Biochemist: The site on this SUKH-4 family immunity protein from Streptomyces niveus poses a mixed chemical problem: a strand edge needing hydrogen-bond partners, flanked by greasy helices and scattered charges. We have a 65-residue minibinder to fit it.

Target: MLADLFALGNRHCPEESRAWHVLGYLPAALVVLDPSSGAVYIFQESARDYQLAHRDVAALVHCLAEFRKLEDAYNAPEPDVEGLVDTFRAAVSACDPTPLTDPDSEWNRMLEEVREEMW

Starting binder: RRRRRYRIIVIVHGGRIFIFGIRPGYSSPWSDLYKEFEEKPKSSELDESYKPTLEELEEFQKKLR

Predicted starting complex, target first:
Amino acid sequence: MLADLFALGNRHCPEESRAWHVLGYLPAALVVLDPSSGAVYIFQESARDYQLAHRDVAALVHCLAEFRKLEDAYNAPEPDVEGLVDTFRAAVSACDPTPLTDPDSEWNRMLEEVREEMW
Amino acid sequence: RRRRRYRIIVIVHGGRIFIFGIRPGYSSPWSDLYKEFEEKPKSSELDESYKPTLEELEEFQKKLR
């Protein structure tokens, strides 16, 4: 349970999230699942609170698949970085715009790093 | 000259999905805590876990819908 992970870190776990499942992590964020709603949330590196990241696990998996396509395409000589980011945004938003709605969301931060080639 | 790039490793274990975002030379507070987390797949189980190809990941996603 998420509360157990937070206890290891001596961090206050929000009461409503205590029984959430940990799916793992992005480079600077924790990815969690609320089993009662099916929603996927993210805790950013220093955040005390979470953000809604994906409407459900299927939407999360779609986003991960689209990111793998971006990763693979970036390996080409002289990749069209702006185009790859735009393609990713369009594909993800067509399925579930949630991870991209807040300009300060973790996925938007990650994409800005990609766009700047600082990832 | 080459920049370090993060990668998002996806593993399917026991019908569940797990995510490991790795940036070479960096370990976030969350990744550090996760290493000590008893409810994660253990490292020996990760050797037995399934790393889907893009096609398998897309098939897995369709089964969730």

Structural biologist: The structures here are predictions, and every change in binding is computed from them rather than measured.

Biochemist: Take the binder mutations Ile17→Arg, Phe20→Trp, Phe37→Ser and Glu58→Asp. On the target, strand residues Ile17 and Phe20 touch Val61 and Tyr25, while helical Phe37 covers Asp4, Leu5 and Val22, and Glu58 pairs with Lys69. What happens?

Structural biologist: The modelled interaction gets much weaker, with no reliable pose to inspect. Putting polar side chains on greasy patches is a plausible cause.

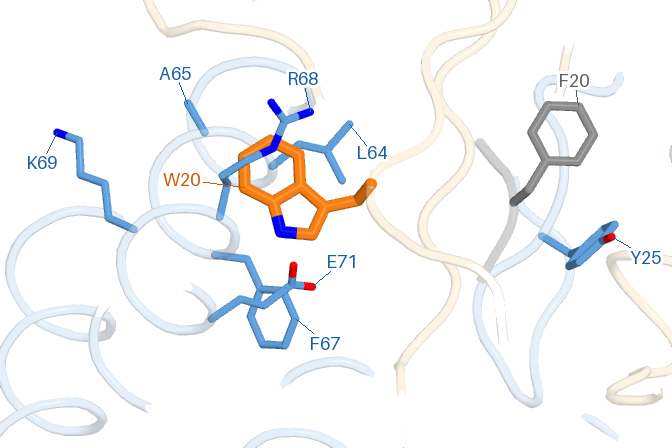
Phe20→Trp, laid onto the earlier pose near target Tyr25 and Phe67, with the old side chain gray, the new one orange and target residues blue. These views use one predicted model apiece and draw its polar contacts as dashes; the text counts only contacts that most of the models share.

Biochemist: What about Arg4→Lys and Arg65→Lys? These terminal-region arginines only graze the target, at Trp119 and at Ala58 and Cys95 respectively.

Structural biologist: Predicted binding is essentially unchanged. Lys65 rests against target Ala58, and both swaps keep the charge at peripheral positions. The starting design stays.

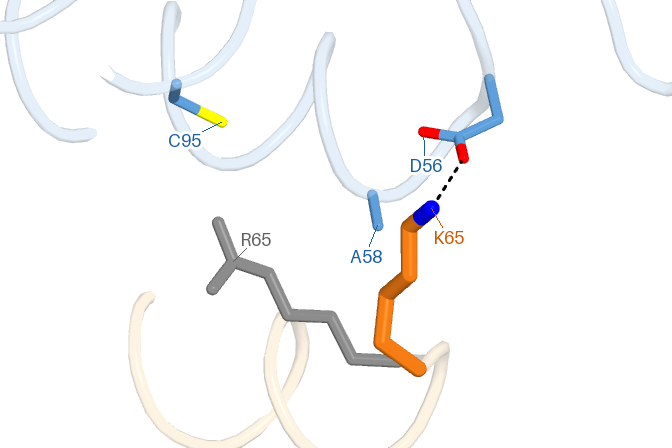
Arg65→Lys near target Asp56, Ala58 and Cys95.

Biochemist: And Ile17→Val, shortening the contact with target Val61, together with Arg65→Gln?

Structural biologist: The modelled interaction holds about level. Val17 brushes target Leu23, Val57 and Val61, and Gln65 skims Ala58. Neither is adopted, though both seem tolerated.

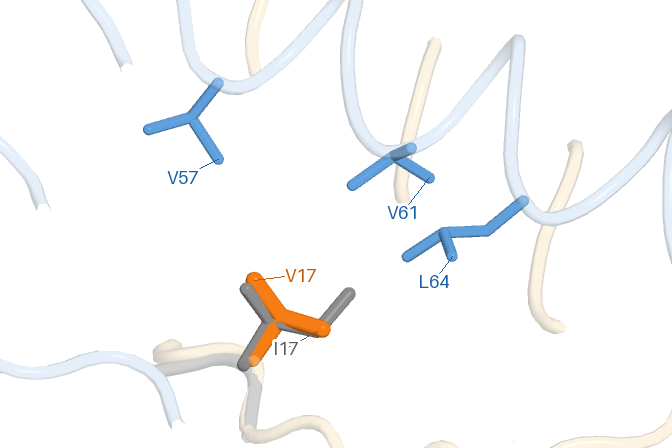
Ile17→Val beside target Val57, Val61 and Leu64.

Biochemist: Consider Tyr26→Asn and Glu36→Trp. Loop residue Tyr26 hydrogen-bonds to target Glu45; Glu36, in the first helix, hardly reaches target Leu8.

Structural biologist: This mutant is predicted to weaken binding greatly. Trp36 settles on target Leu5 and Leu8, but Asn26 finds no lasting partner, and binder Trp30 loses its bond to the target's Phe43 backbone. The added packing apparently cannot cover those losses.

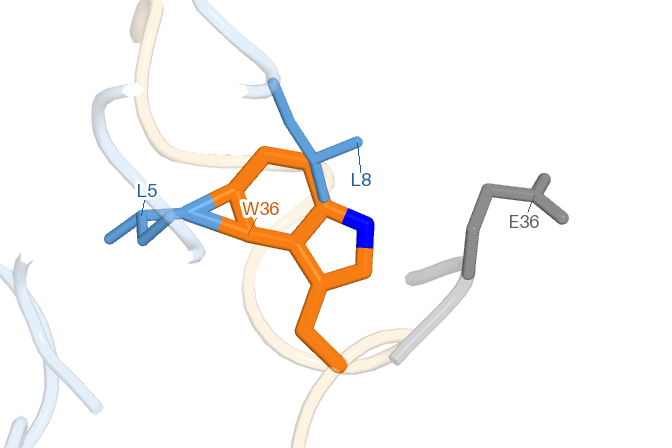
Glu36→Trp by target Leu5 and Leu8, with the old binder laid onto the new pose.

Biochemist: How do Arg3→Asn and Lys35→Glu fare? Arg3 bonds to target Tyr74 and Glu117, while Lys35 has no regular partner.

Structural biologist: They leave predicted binding much as it was, and are not kept. Asn3 lets go, while Glu35 hydrogen-bonds to target Tyr25. Either the changes offset each other or neither matters much.

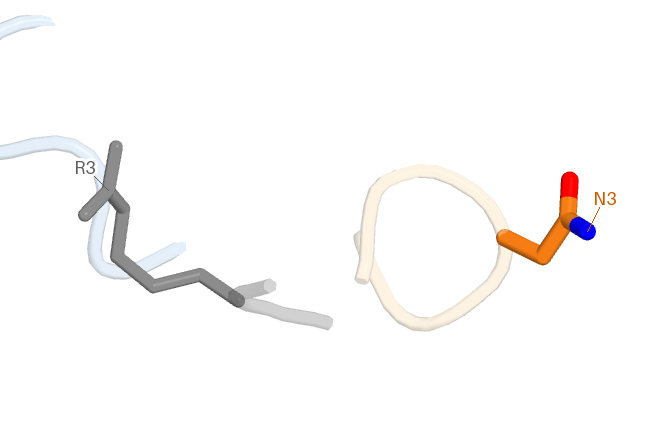
Arg3→Asn, with the old binder laid onto the new pose and no target residue close enough to draw.

Biochemist: Suppose we combine Arg3→Ser, Arg16→Gln, Gly21→Leu and Phe37→Lys. Besides the Arg3 and Phe37 contacts, Arg16 grazes target His21, and Gly21 pairs backbones with target Tyr25.

Structural biologist: The modelled interaction gets far weaker, and no trustworthy pose emerges. Leucine may crowd the paired strands, or lysine may suit the greasy patch poorly.

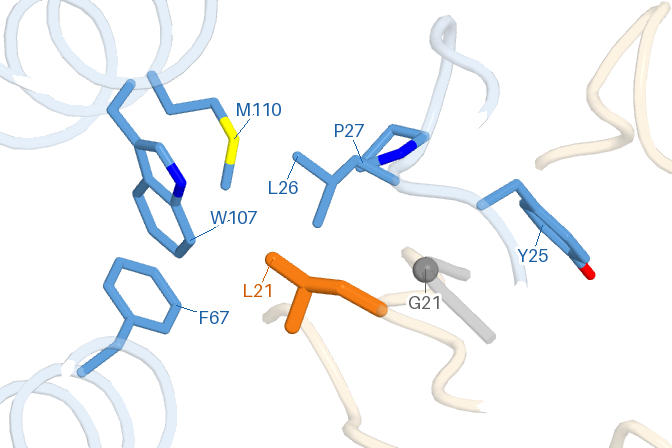
Gly21→Leu near target Tyr25, Leu26, Pro27 and Phe67.

Biochemist: What of Tyr6→Ile, Phe20→Trp, Phe37→Leu and Glu39→Gln? Loop residue Tyr6 lies against target Pro27, Phe67, Met110 and Trp119, also bonding to the Met110 backbone. Glu39 bonds to the target's Met1 backbone, near Asp4.

Structural biologist: They are predicted to weaken binding. Trp20 adds a hydrogen bond to target Tyr25, but Ile6 loses Met110, Leu37 keeps only Leu5, and Gln39 disengages. The smaller replacements probably cover less surface than the rings did.

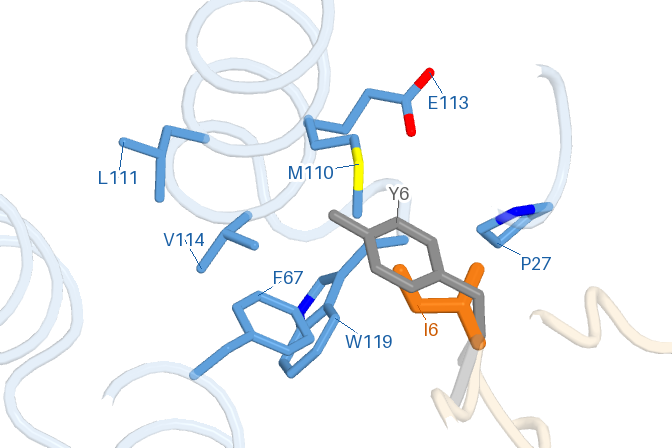
Tyr6→Ile among target Pro27, Phe67, Met110 and Trp119.

Biochemist: Then there are Phe20→His, Ser31→Ala, Glu36→Arg and Gln61→Tyr. Phe20 and Ser31 touch target Tyr25, Glu36 grazes target Leu8, and Gln61, in the second helix, meets target Ala58, Val61 and His62.

Structural biologist: The modelled interaction gets stronger, making this the best design so far. His20, Ala31 and Tyr61 keep their predecessors' partners, and Arg36 now lies against target Leu8. Alanine favors helices and tyrosine offers a broad face, but no single mutation can take the credit.

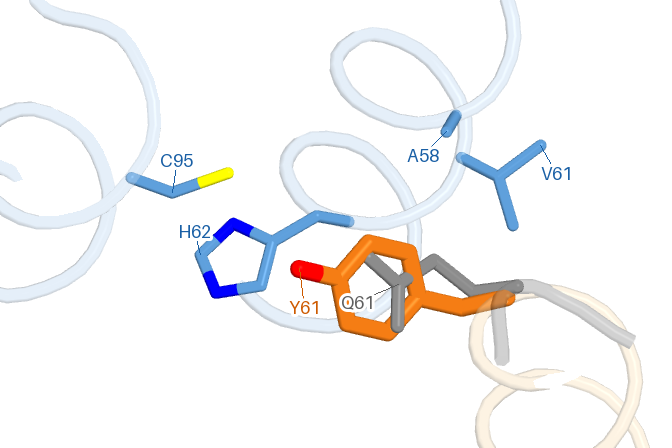
Gln61→Tyr beside target Ala58, Val61 and His62.

Biochemist: On that background, what do Ile19→Val and Arg65→Gln do? Ile19 pairs backbones with target Leu23 and Tyr25, and its side chain reaches target Val31, Leu60 and Leu64. Arg65 skims target Ala58.

Structural biologist: They are predicted to strengthen binding, and both carry forward into the best design so far. Val19 keeps the pairing but packs only against target Leu64, and Gln65 is free. Since Gln65 appeared in a neutral mutant earlier, valine is the likelier cause. It may ease crowding, though the contacts alone don't explain the gain.

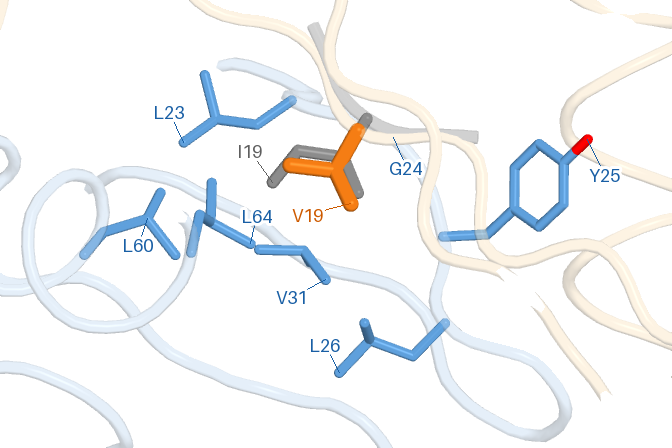
Ile19→Val near target Leu23, Tyr25, Val31, Leu60 and Leu64.

Biochemist: And Val19→Ile and Ala31→Ser, both reversions, with Tyr34→Met and Phe37→Tyr? Helical Tyr34 lies across target Val22, Gly24 and Tyr25, beside Phe37's patch.

Structural biologist: The modelled interaction gets weaker. Ile19 regains its wider contacts, Met34 trades target Gly24 for Leu5 and Leu30, and Tyr37 trades Val22 for Leu8. That fits a preference for Val19, although the shifted helix contacts could equally be responsible.

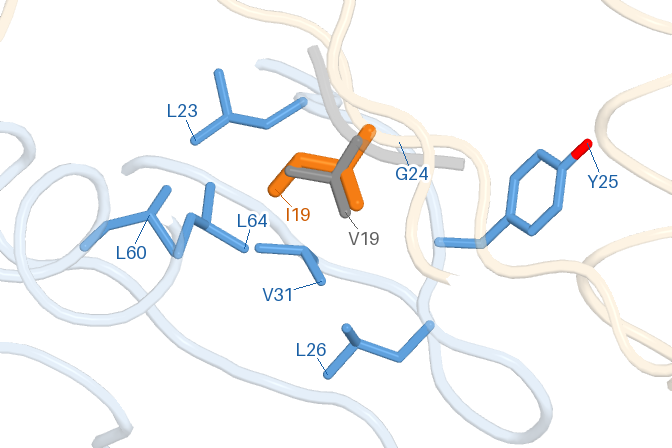
Val19→Ile near target Gly24, Val31, Leu60 and Leu64.

Biochemist: How about Arg5→Met, Tyr6→Trp, Arg36→Val and Leu54→Glu? Arg5 touches target Tyr74, Asn75 and Trp119, and Tyr6 and Arg36 sit as before. Leu54, in the second helix, rests on target Ala65, Arg68 and Lys69.

Structural biologist: These are predicted to weaken binding sharply. Trp6 reaches target Glu113 and Val114, but Met5 keeps only Trp119, and Val36 and Glu54 lose touch. Binder Glu58's salt bridge also goes. Despite the positive charges nearby, position 54 seems to need nonpolar packing.

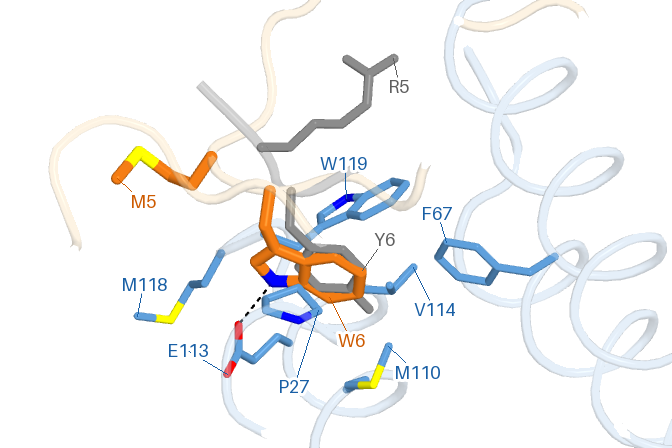
Tyr6→Trp and Arg5→Met near target Phe67, Met110, Glu113 and Trp119.

Biochemist: Take Arg5→Lys and Tyr34→Phe. Arg5 hydrogen-bonds to target Asn75, and Tyr34 lies over the target strand around Gly24.

Structural biologist: Predicted binding weakens. Phe34 keeps the same partners, whereas Lys5 loses target Tyr74 and Asn75. Arginine's flat, hydrogen-bonding tip may matter beyond its charge, though the missing hydroxyl at 34 could contribute.

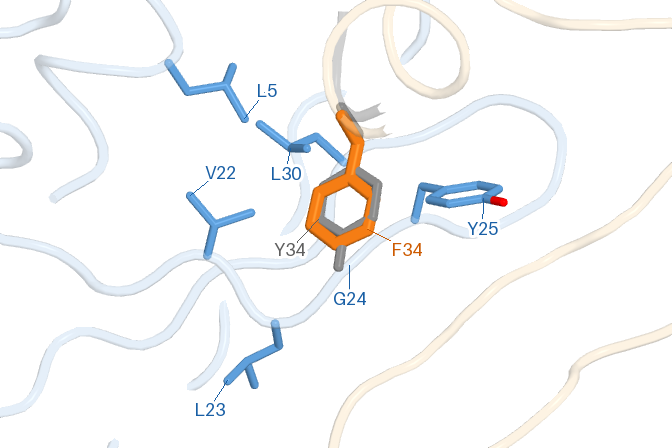
Tyr34→Phe over target Val22, Gly24 and Tyr25.

Biochemist: What about Gly21→Leu, at the backbone pairing with target Tyr25, plus Leu54→Asp, at the contact with target Ala65, Arg68 and Lys69?

Structural biologist: The modelled interaction gets much weaker. Asp54 disengages. Leu21 keeps the pairing and presses against target Leu26, Pro27 and Phe67, while binder Arg5 and Tyr6 lose hydrogen bonds. The leucine probably intrudes on Tyr6's space.

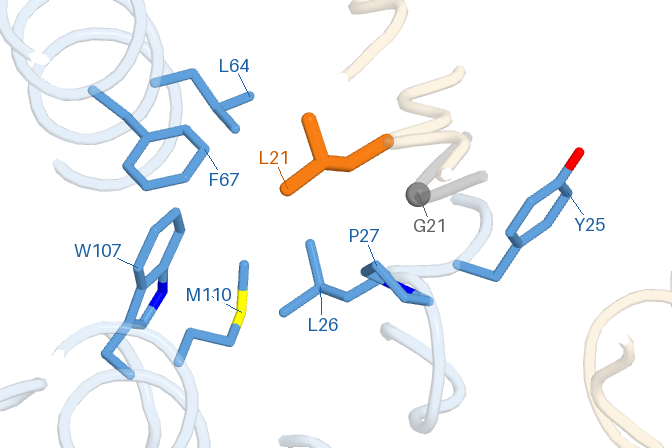
Gly21→Leu among target Leu26, Pro27 and Phe67.

Biochemist: And Gly21→Leu with Pro29→Glu instead? Pro29, at the start of the first helix, touches target Glu45.

Structural biologist: That is predicted to weaken binding greatly. Glu29 forms a salt bridge with target Arg11 but sits near the like charge of Glu45. Leu21 again meets target Pro27 and Phe67, and the same Arg5 and Tyr6 bonds vanish, supporting the crowding explanation.

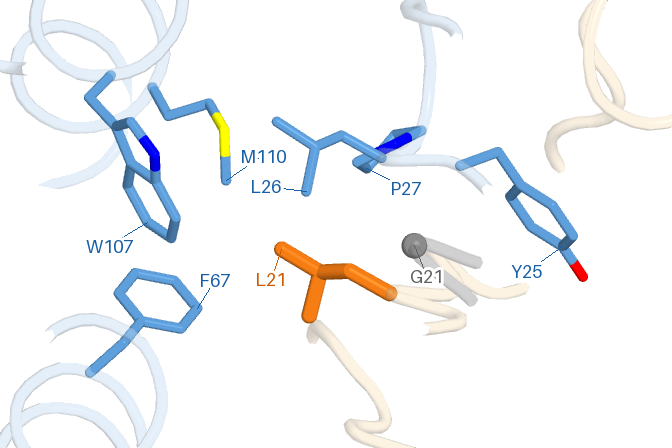
Gly21→Leu near target Pro27, Phe67 and Met110.

Biochemist: Suppose Pro29→Glu accompanies Ile22→Glu, a strand position that only brushes target Tyr25.

Structural biologist: The modelled interaction gets weaker, though less drastically. Glu22 hydrogen-bonds to target Tyr25 and Glu29 again pairs with Arg11, but binder Tyr6 loses its bond to target Met110. The new polar contacts may not repay the cost of shedding water, or of losing proline's rigidity.

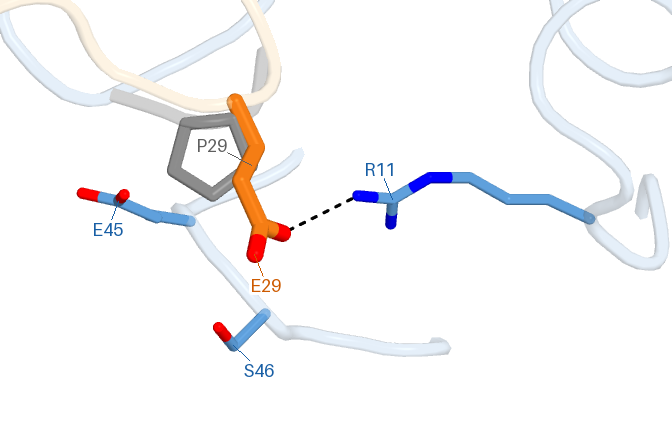
Pro29→Glu near target Arg11, Glu45 and Ser46.

Biochemist: Consider Ile22→Leu, Tyr34→Phe, Leu57→Met and Phe60→Val. Ile22 and Tyr34 border target Tyr25. In the second helix, Leu57 covers target Val61, Leu64 and Ala65, and Phe60 grazes Val61.

Structural biologist: Predicted binding weakens substantially. Leu22, Phe34 and Val60 all make contact, but Met57 loses target Val61, and binder Arg4 takes over Arg5's partners. The contacts don't readily explain so large a drop.

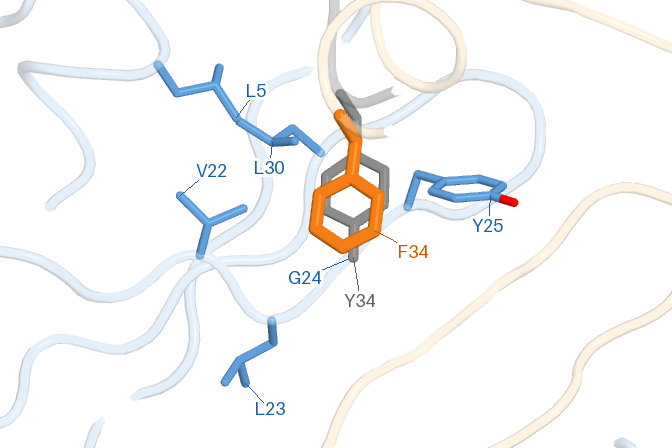
Tyr34→Phe over target Val22, Leu23, Gly24 and Tyr25.

Biochemist: What of His20→Phe, Arg23→Asn, Arg36→Ile and Phe37→Tyr? On the target, His20 touches Tyr25, loop residue Arg23 pairs with Glu113, Arg36 meets Leu8, and Phe37 covers Asp4, Leu5 and Val22.

Structural biologist: The modelled interaction gets far weaker, without a dependable pose. Removing the salt bridge and adding a hydroxyl at the greasy patch are both possible causes.

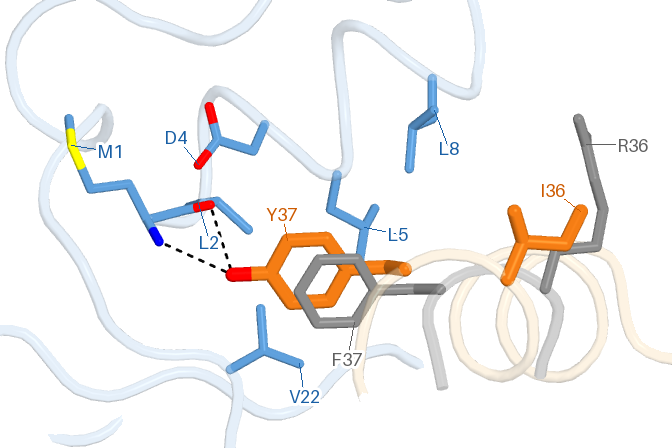
Phe37→Tyr and Arg36→Ile near target Asp4, Leu5, Leu8 and Val22.

Biochemist: Which design comes out best overall?

Structural biologist: The one carrying Ile19→Val, Phe20→His, Ser31→Ala, Glu36→Arg, Gln61→Tyr and Arg65→Gln. It is predicted to bind far more strongly than the start, with a confidently modelled interface.

Final binder: RRRRRYRIIVIVHGGRIFVHGIRPGYSSPWADLYKRFEEKPKSSELDESYKPTLEELEEFYKKLQ

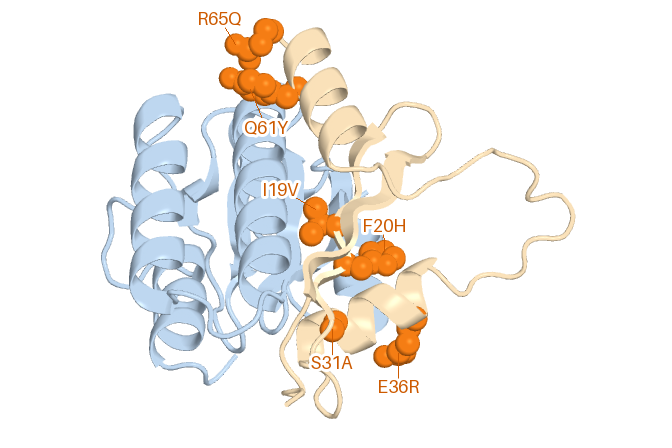
The whole final complex, with the target pale blue, the binder pale orange and side chains that differ from the start as orange spheres.

Biochemist: So what does this target want from a binder?

Structural biologist: The predictions favor a strand paired with target Leu23 and Tyr25, with compact valine at binder position 19 and glycine at 21. Beside it, they favor binder Tyr6 against target Pro27, Phe67, Met110 and Trp119, and arginines at 5 and 23 to reach target Asn75 and Glu113.

The binder's first helix supplies large hydrophobic side chains, Trp30, Leu33, Tyr34 and Phe37, around target Leu5 and the strand face, although Trp30 and Leu33 are never varied. Its second helix lays Leu54, Leu57 and Tyr61 along the target helix from Ala58 to Lys69. Binder positions 3, 4 and 65 look more forgiving.

The predictions argue against bulk at 21, acids at 54 and replacing Phe37, with the caution that these mutations always come with others. An added salt bridge or extra packing is a poor bargain in these models when established contacts are lost along the way.